An isoleucine on one strand of poxvirus glutaredoxin-1 lies at the heart of this site, with a helix on one side and a loop rich in arginine and lysine nearby. The binder is a nanobody, numbered sequentially along its chain.

Target: MAQKFVTDKIKEDRITLFIKEGCPFCKRAIDFLTQRQFRKYKLSIYDIAEFKQEHELRDYFYTSTGANTVPRIFIGLTSIGGYSDMIELYQTGELYDMISVAKC

Starting nanobody: EVQLQASGGGFVQPGGSLRLSCAASGSTDSINFIGWFRQAPGKEREFVSAILWDPGSFSYYADSVKGRFTISRDNSKNTVYLQMNSLRAEDTATYYCAPIGEGLFSLSYDYWGQGTQVTVSS

That isoleucine is the target's Ile45. The nanobody's CDR2 lies along its strand, CDR3 meets the helix around Asp31, and CDR1 reaches toward Arg39 in the basic loop. All structures and binding changes here come from computation, not measurement. Every mutation is in the binder, and each mutant is built on and compared with the reference, the best design so far.

## Mutant 1

Our model estimates that F33I, F105H and S106Y together greatly diminish binding. In the reference, the binder's Phe33 rests on the target's Ile30, Thr34 and Ile45, while Phe105 and Ser106 hydrogen-bond through their backbones to the target's Asp31. The mutant has no reliable pose, so the damage cannot be apportioned.

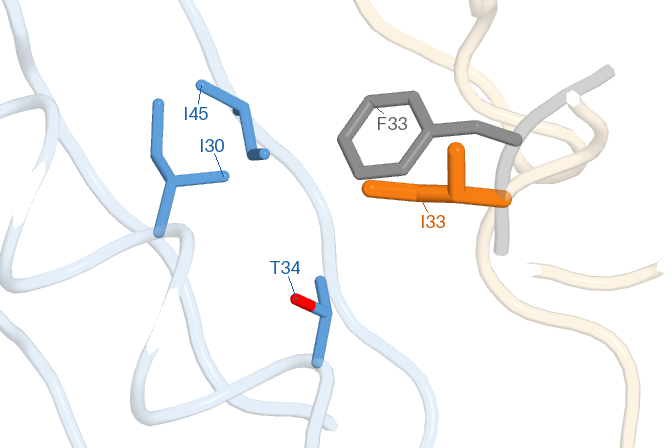
F33I beside the target's Ile30, Thr34 and Ile45, with the old side chain gray, the new one orange and target residues blue. Only one of the repeated predictions is pictured each time, with dashes for its possible hydrogen bonds; the description keeps to bonds found in a majority of the models.

## Mutant 2

With S30E and P55G, affinity probably rises above the reference. Glu30 in CDR1 adds a salt bridge to the target's Arg39 and lies against its Lys40, an acid well suited to a basic loop. In CDR2, Pro55 bonded to the target's Ser44, whereas Gly55, which has the amide hydrogen proline lacks, pairs with the backbone of Ile45 in place of the binder's Ser57. Either mutation could be responsible, and both carry forward.

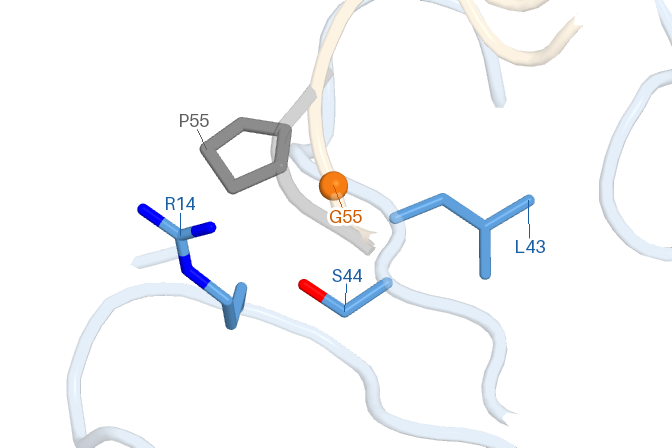
P55G near the target's Arg14, Leu43 and Ser44.

## Mutant 3

Binding after L52F, F105L and S106T is predicted to be much reduced. The binder's Leu52 leaned on the target's Ile45, Phe105 covered its Lys27, Ile30 and Asp31, and the Ser106 hydroxyl bonded to Asp31. These substitutions look mild, but no dependable complex emerges to show which is costly.

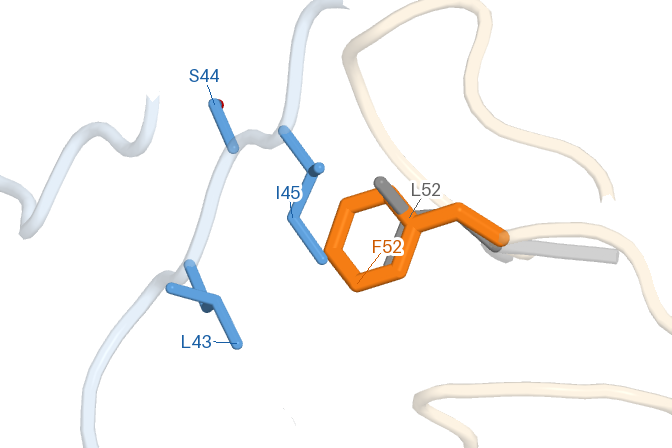
L52F beside the target's Leu43, Ser44 and Ile45.

## Mutant 4

Our model suggests that E30T, G103L and F105L severely hinder recognition. Threonine gives up the charge that paired with the target's Arg39, and leucine adds bulk where the binder's Gly103 skimmed the target's Asp31, Thr34 and Gln35. Crowding is plausible, though the pose is too uncertain to tell.

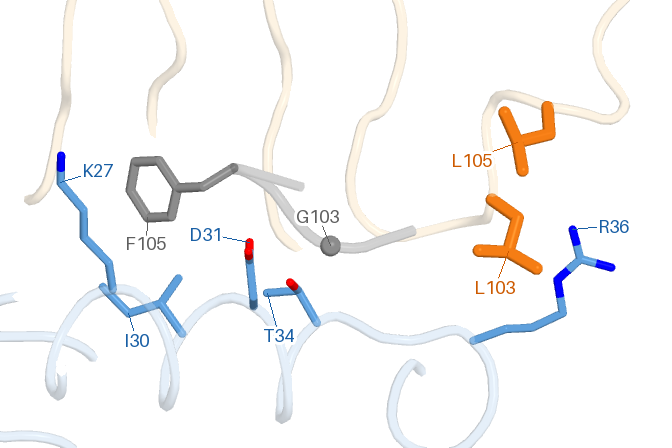
F105L and G103L laid onto the reference pose, near the target's Lys27, Ile30, Asp31, Thr34 and Arg36.

## Mutant 5

With F33W, affinity will probably decrease. The binder's Phe33 sits between the target's helix and strand, touching Ile30, Thr34 and Ile45. The mutant cannot be placed with confidence, but I suspect the indole is too large for that space.

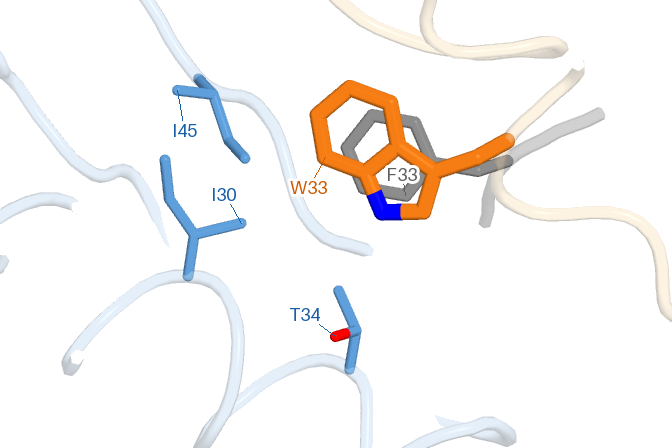
F33W beside the target's Ile30, Thr34 and Ile45.

## Mutant 6

Our model estimates that E30S, G55S and G103F sharply weaken binding. The acid facing the target's Arg39 goes, and side chains appear on two binder glycines, one paired with the target's Ile45 and one close to its helix. Without a credible pose, any of these could be the cause.

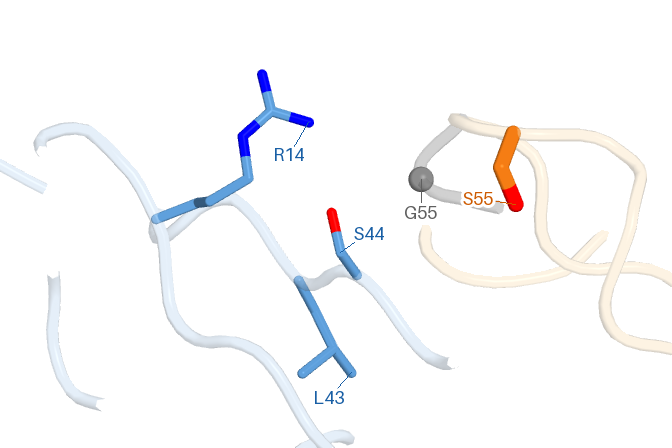
G55S laid onto the reference pose, near the target's Arg14, Leu43 and Ser44.

## Mutant 7

The affinity of the L52R, F58V mutant probably sinks far below the reference. The binder's Phe58 covers a hydrophobic patch formed by the target's Ile19, Ile30 and Ile45. Valine would cover less, and arginine would bring a charge next to Ile45, though no trustworthy structure confirms either explanation.

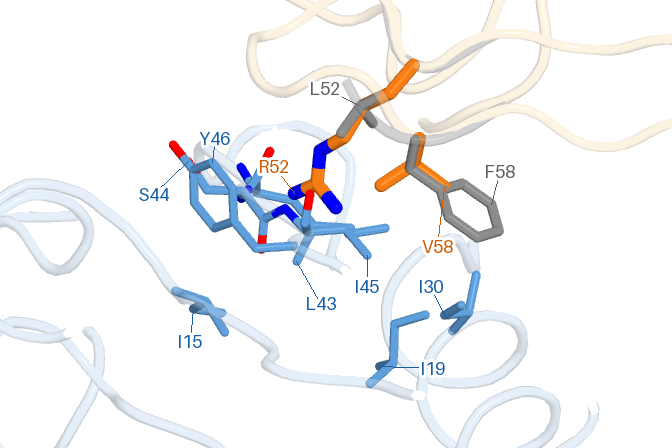
F58V and L52R laid onto the reference pose, near the target's Ile19, Ile30 and the strand from Leu43 to Tyr46.

## Mutant 8

Binding after L52Y, F105W and S106R is expected to fall steeply. All three enlarge side chains already in contact, the first at the target's Ile45 and the others around its Asp31. Arginine might seem a natural partner for that aspartate, but this combination yields no convincing pose.

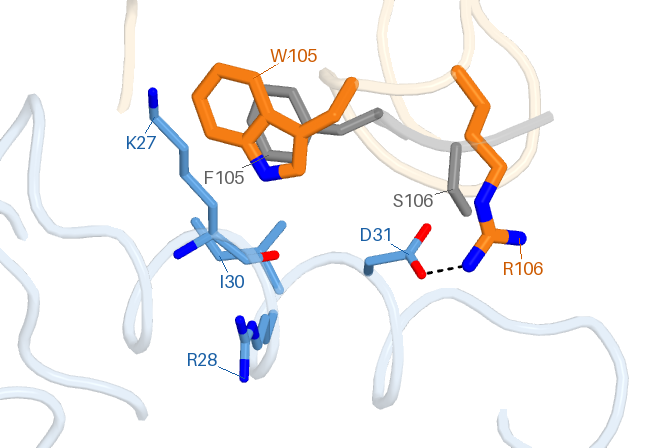
F105W and S106R near the target's Lys27, Arg28, Ile30 and Asp31.

## Mutant 9

Our model suggests that L104N hinders recognition. The binder's Leu104 rested on the target's Ile30 and made backbone hydrogen bonds to its Asp31 and Thr34. Asn104 keeps no stable contact, and although new polar contacts appear elsewhere, the binder's Lys66 loses its salt bridge to the target's Glu21. A nonpolar side chain probably helps seat CDR3 on the helix.

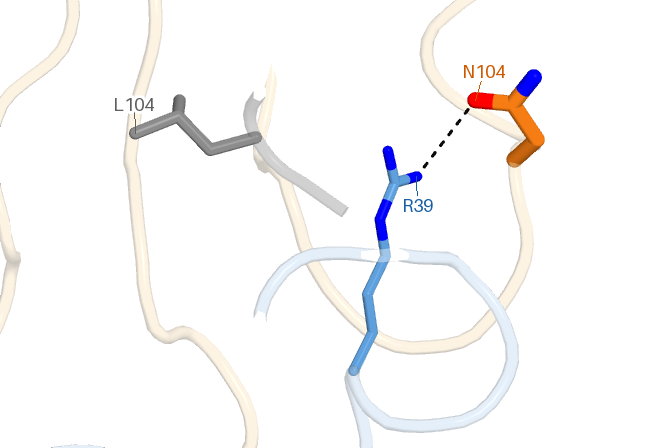
L104N, with the old binder laid onto the new pose and the target's Arg39 drawn.

## Mutant 10

With G101D, affinity will probably increase. The binder's Gly101 only grazed the target's Thr34 and Arg36. Asp101 pairs backbone to backbone with Arg36 and forms salt bridges to both Arg36 and Arg39, while the binder's Asn32 finds the target's backbone at Tyr41 and Leu43. Engaging the basic loop is the likely benefit, and this becomes the reference.

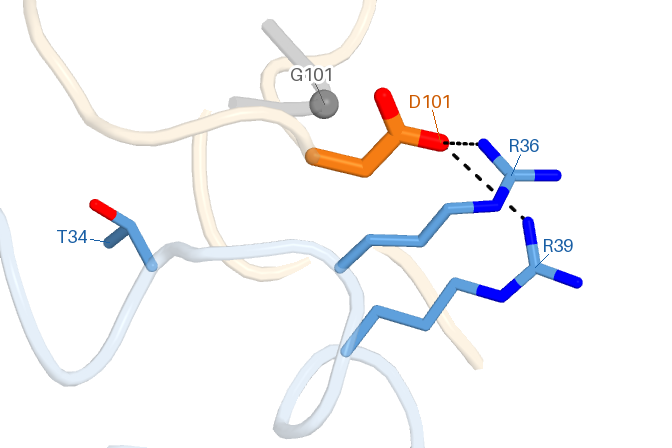
G101D beside the target's Thr34, Arg36 and Arg39.

## Mutant 11

Our model estimates that L52N and S57D together boost binding greatly. Where Leu52 simply lay against the strand, Asn52 hydrogen-bonds to the target's backbone at Leu43 and Ile45, as an amide suits an exposed strand edge. Asp57, replacing a loosely engaged serine, takes over the Ile45 backbone pairing from the binder's Gly55 and contacts the target's Tyr46 and Asp47, despite the like charge of its Glu50 nearby. The credit is shared, and both are kept.

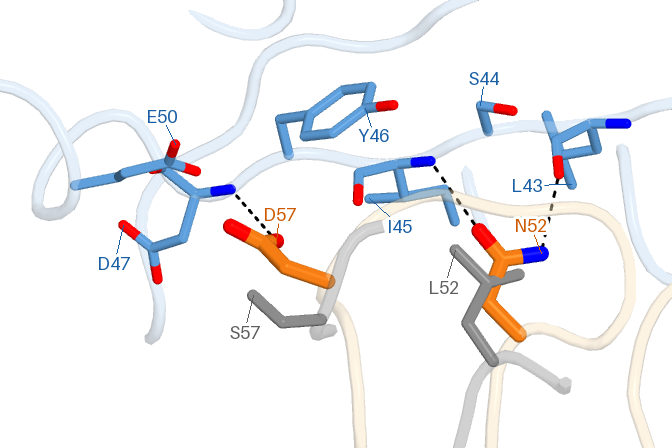
L52N and S57D along the target's Leu43 to Asp47, with Glu50 nearby.

## Mutant 12

The D101W mutant's affinity probably stays level with the reference. Trp101 loses the aspartate's salt bridges but keeps the backbone bond to the target's Arg36 and still lies against Arg36 and Arg39. The binder's Glu30 resumes its salt bridge to Arg39, perhaps compensating. Charge here appears dispensable, and the reference stands.

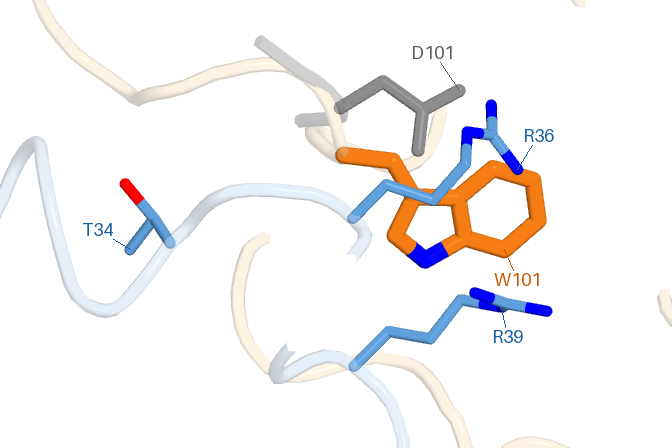
D101W beside the target's Thr34, Arg36 and Arg39.

## Mutant 13

Binding after N52Q and D101W is predicted to be greatly reduced. Gln52 only brushes the target's Tyr41 and Leu43, losing asparagine's bonds to the strand, and the pose shifts. Since D101W alone is neutral, the glutamine is the likely cause, its extra methylene presumably misplacing the amide.

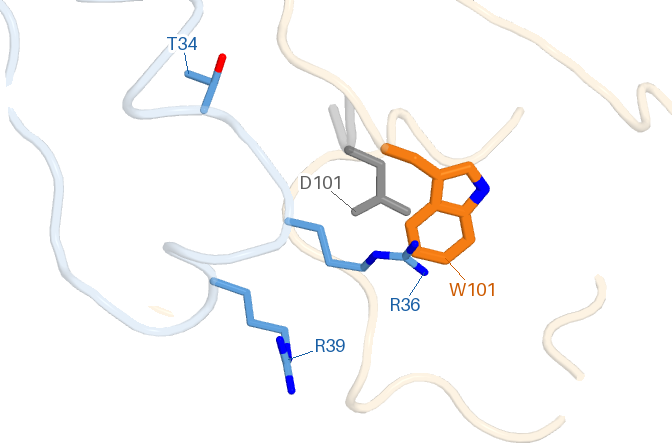
D101W in this mutant, near the target's Thr34, Arg36 and Arg39.

## Mutant 14

Our model suggests that D54E and G55M strongly hinder recognition. The binder's Asp54 contacted the target's Arg14, Lys42 and Leu43, whereas Glu54 holds nothing steadily. Met55 reaches Lys42, but the whole binder moves. This CDR2 turn may need short residues.

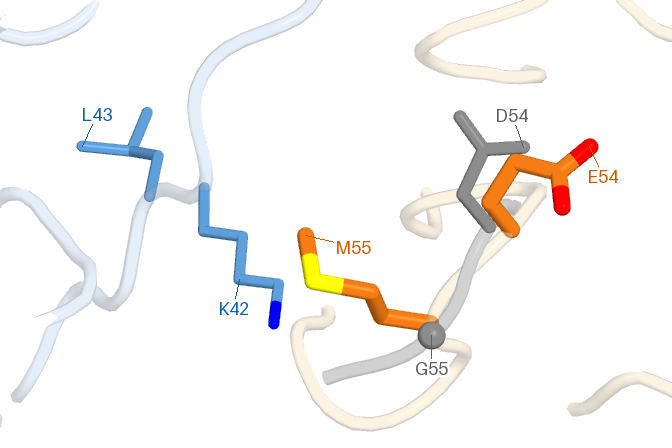
D54E and G55M near the target's Lys42 and Leu43, with the old binder laid onto the new pose.

## Mutant 15

With F33L, D57S and D101W, affinity will probably increase. Leu33 keeps phenylalanine's contact with the target's Thr34 but leaves its Leu43 and Ile45. Ser57 retains the Ile45 backbone pairing and hydrogen-bonds to the target's Glu50, replacing a likely repulsion. Trp101 lies on the target's Arg36 and Arg39 as it did when neutral alone, so the gain presumably involves the other mutations. All three carry forward.

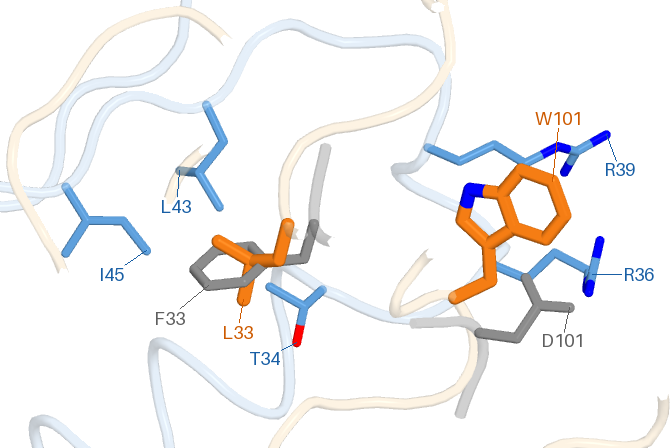
D101W and F33L near the target's Thr34, Arg36, Arg39, Leu43 and Ile45.

## Mutant 16

Our model estimates that D29L and G56S diminish binding. Binder position 29 only grazes the target's Arg39 either way. Gly56 made backbone bonds to the target's Ser44 and Tyr46; Ser56 presses against them and bonds to Ile45 instead, while the binder's Ser57 loses its pairing there. That disturbance points toward G56S without isolating it.

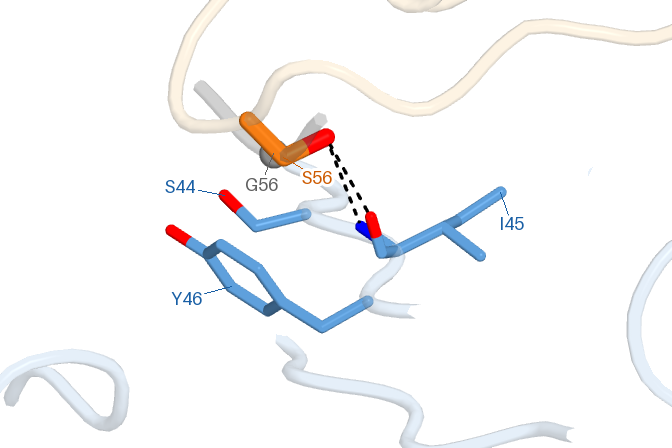
G56S beside the target's Ser44, Ile45 and Tyr46.

## Mutant 17

The affinity of the G56N, F105W mutant probably falls well below the reference. Asn56 touches the target's Tyr46 without glycine's backbone bonds, and the binder's Ser57 again parts from the Ile45 backbone. Trp105 stays on the target's Lys27 and Asp31 but loses Ile30 and the backbone bond to Asp31. Both strand and helix contacts suffer.

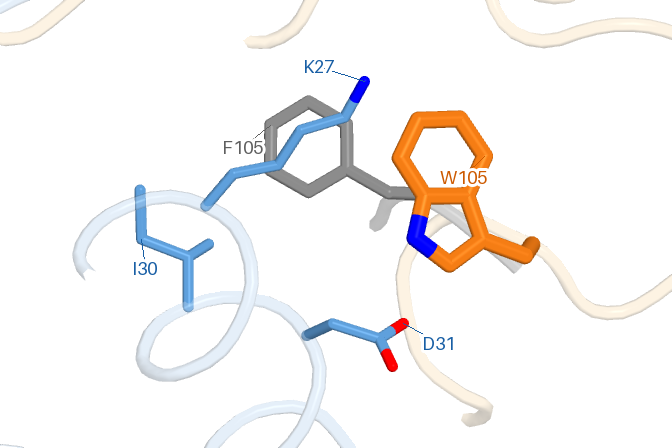
F105W beside the target's Lys27, Ile30 and Asp31.

## Mutant 18

Binding after G56P and F105Y is expected to drop sharply. Pro56 touches the target's Tyr46 but cannot donate a backbone hydrogen bond, and the binder's Asn52 and Ser57 lose their bonds to the strand too. Tyr105 keeps only packing against the target's Asp31, perhaps because its hydroxyl does not fit. Either change could explain the loss.

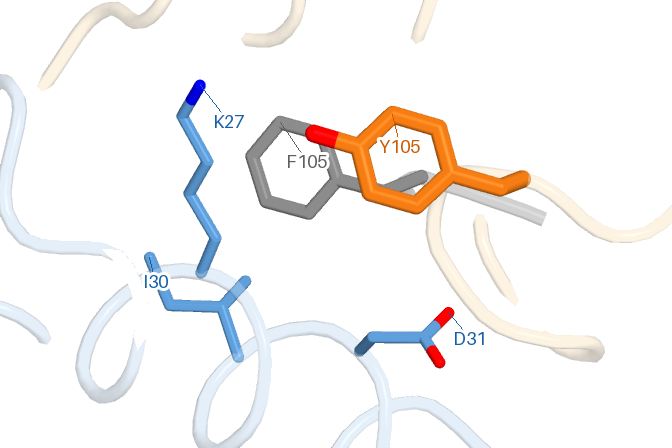
F105Y beside the target's Lys27, Ile30 and Asp31.

## Mutant 19

Our model suggests that S57A leaves recognition essentially unchanged. Ala57 loses the hydrogen bond to the target's Glu50 but keeps the Ile45 backbone pairing and the Tyr46 contact. The hydroxyl evidently adds little, and the reference stands.

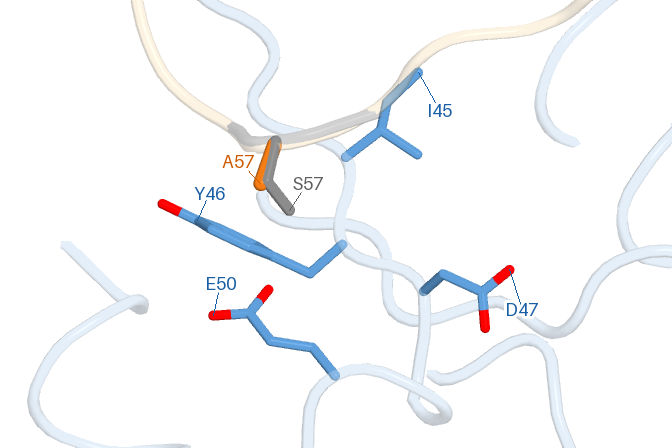
S57A beside the target's Ile45, Tyr46, Asp47 and Glu50.

## What the target wants

The best design is mutant 15, which differs from the start by S30E, F33L, L52N, P55G and G101W. It is predicted to bind far better, with a confidently modelled interface.

Final nanobody: EVQLQASGGGFVQPGGSLRLSCAASGSTDEINLIGWFRQAPGKEREFVSAINWDGGSFSYYADSVKGRFTISRDNSKNTVYLQMNSLRAEDTATYYCAPIWEGLFSLSYDYWGQGTQVTVSS

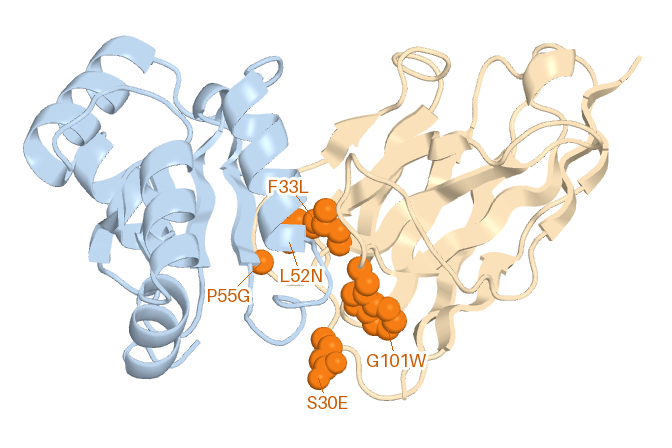
The final complex, with the target pale blue, the binder pale orange and side chains that differ from the start as orange spheres.

Along the target's strand, the predictions favor a CDR2 that can hydrogen-bond to the backbone around Ile45: asparagine at 52, aspartate at 54, glycines at 55 and 56, and a small residue at 57, preferably uncharged near the target's Glu50. The binder's Phe58 covers the adjoining isoleucines.

On the helix, they favor the binder's Leu104 and Phe105 against the target's Ile30, with Gly103 and Ser106 completing the hydrogen bonds to Thr34 and Asp31. Every mutant altering Phe105 scores poorly in prediction, though always alongside other mutations. Binder position 33 accepts leucine or phenylalanine.

At the basic loop, they favor glutamate at binder position 30 and either aspartate or tryptophan at 101, against the target's Arg36 and Arg39. The changes to avoid are tryptophan at 33, a polar replacement for Leu104, a longer amide at 52, and probably any added bulk on the glycines that lie close to the target.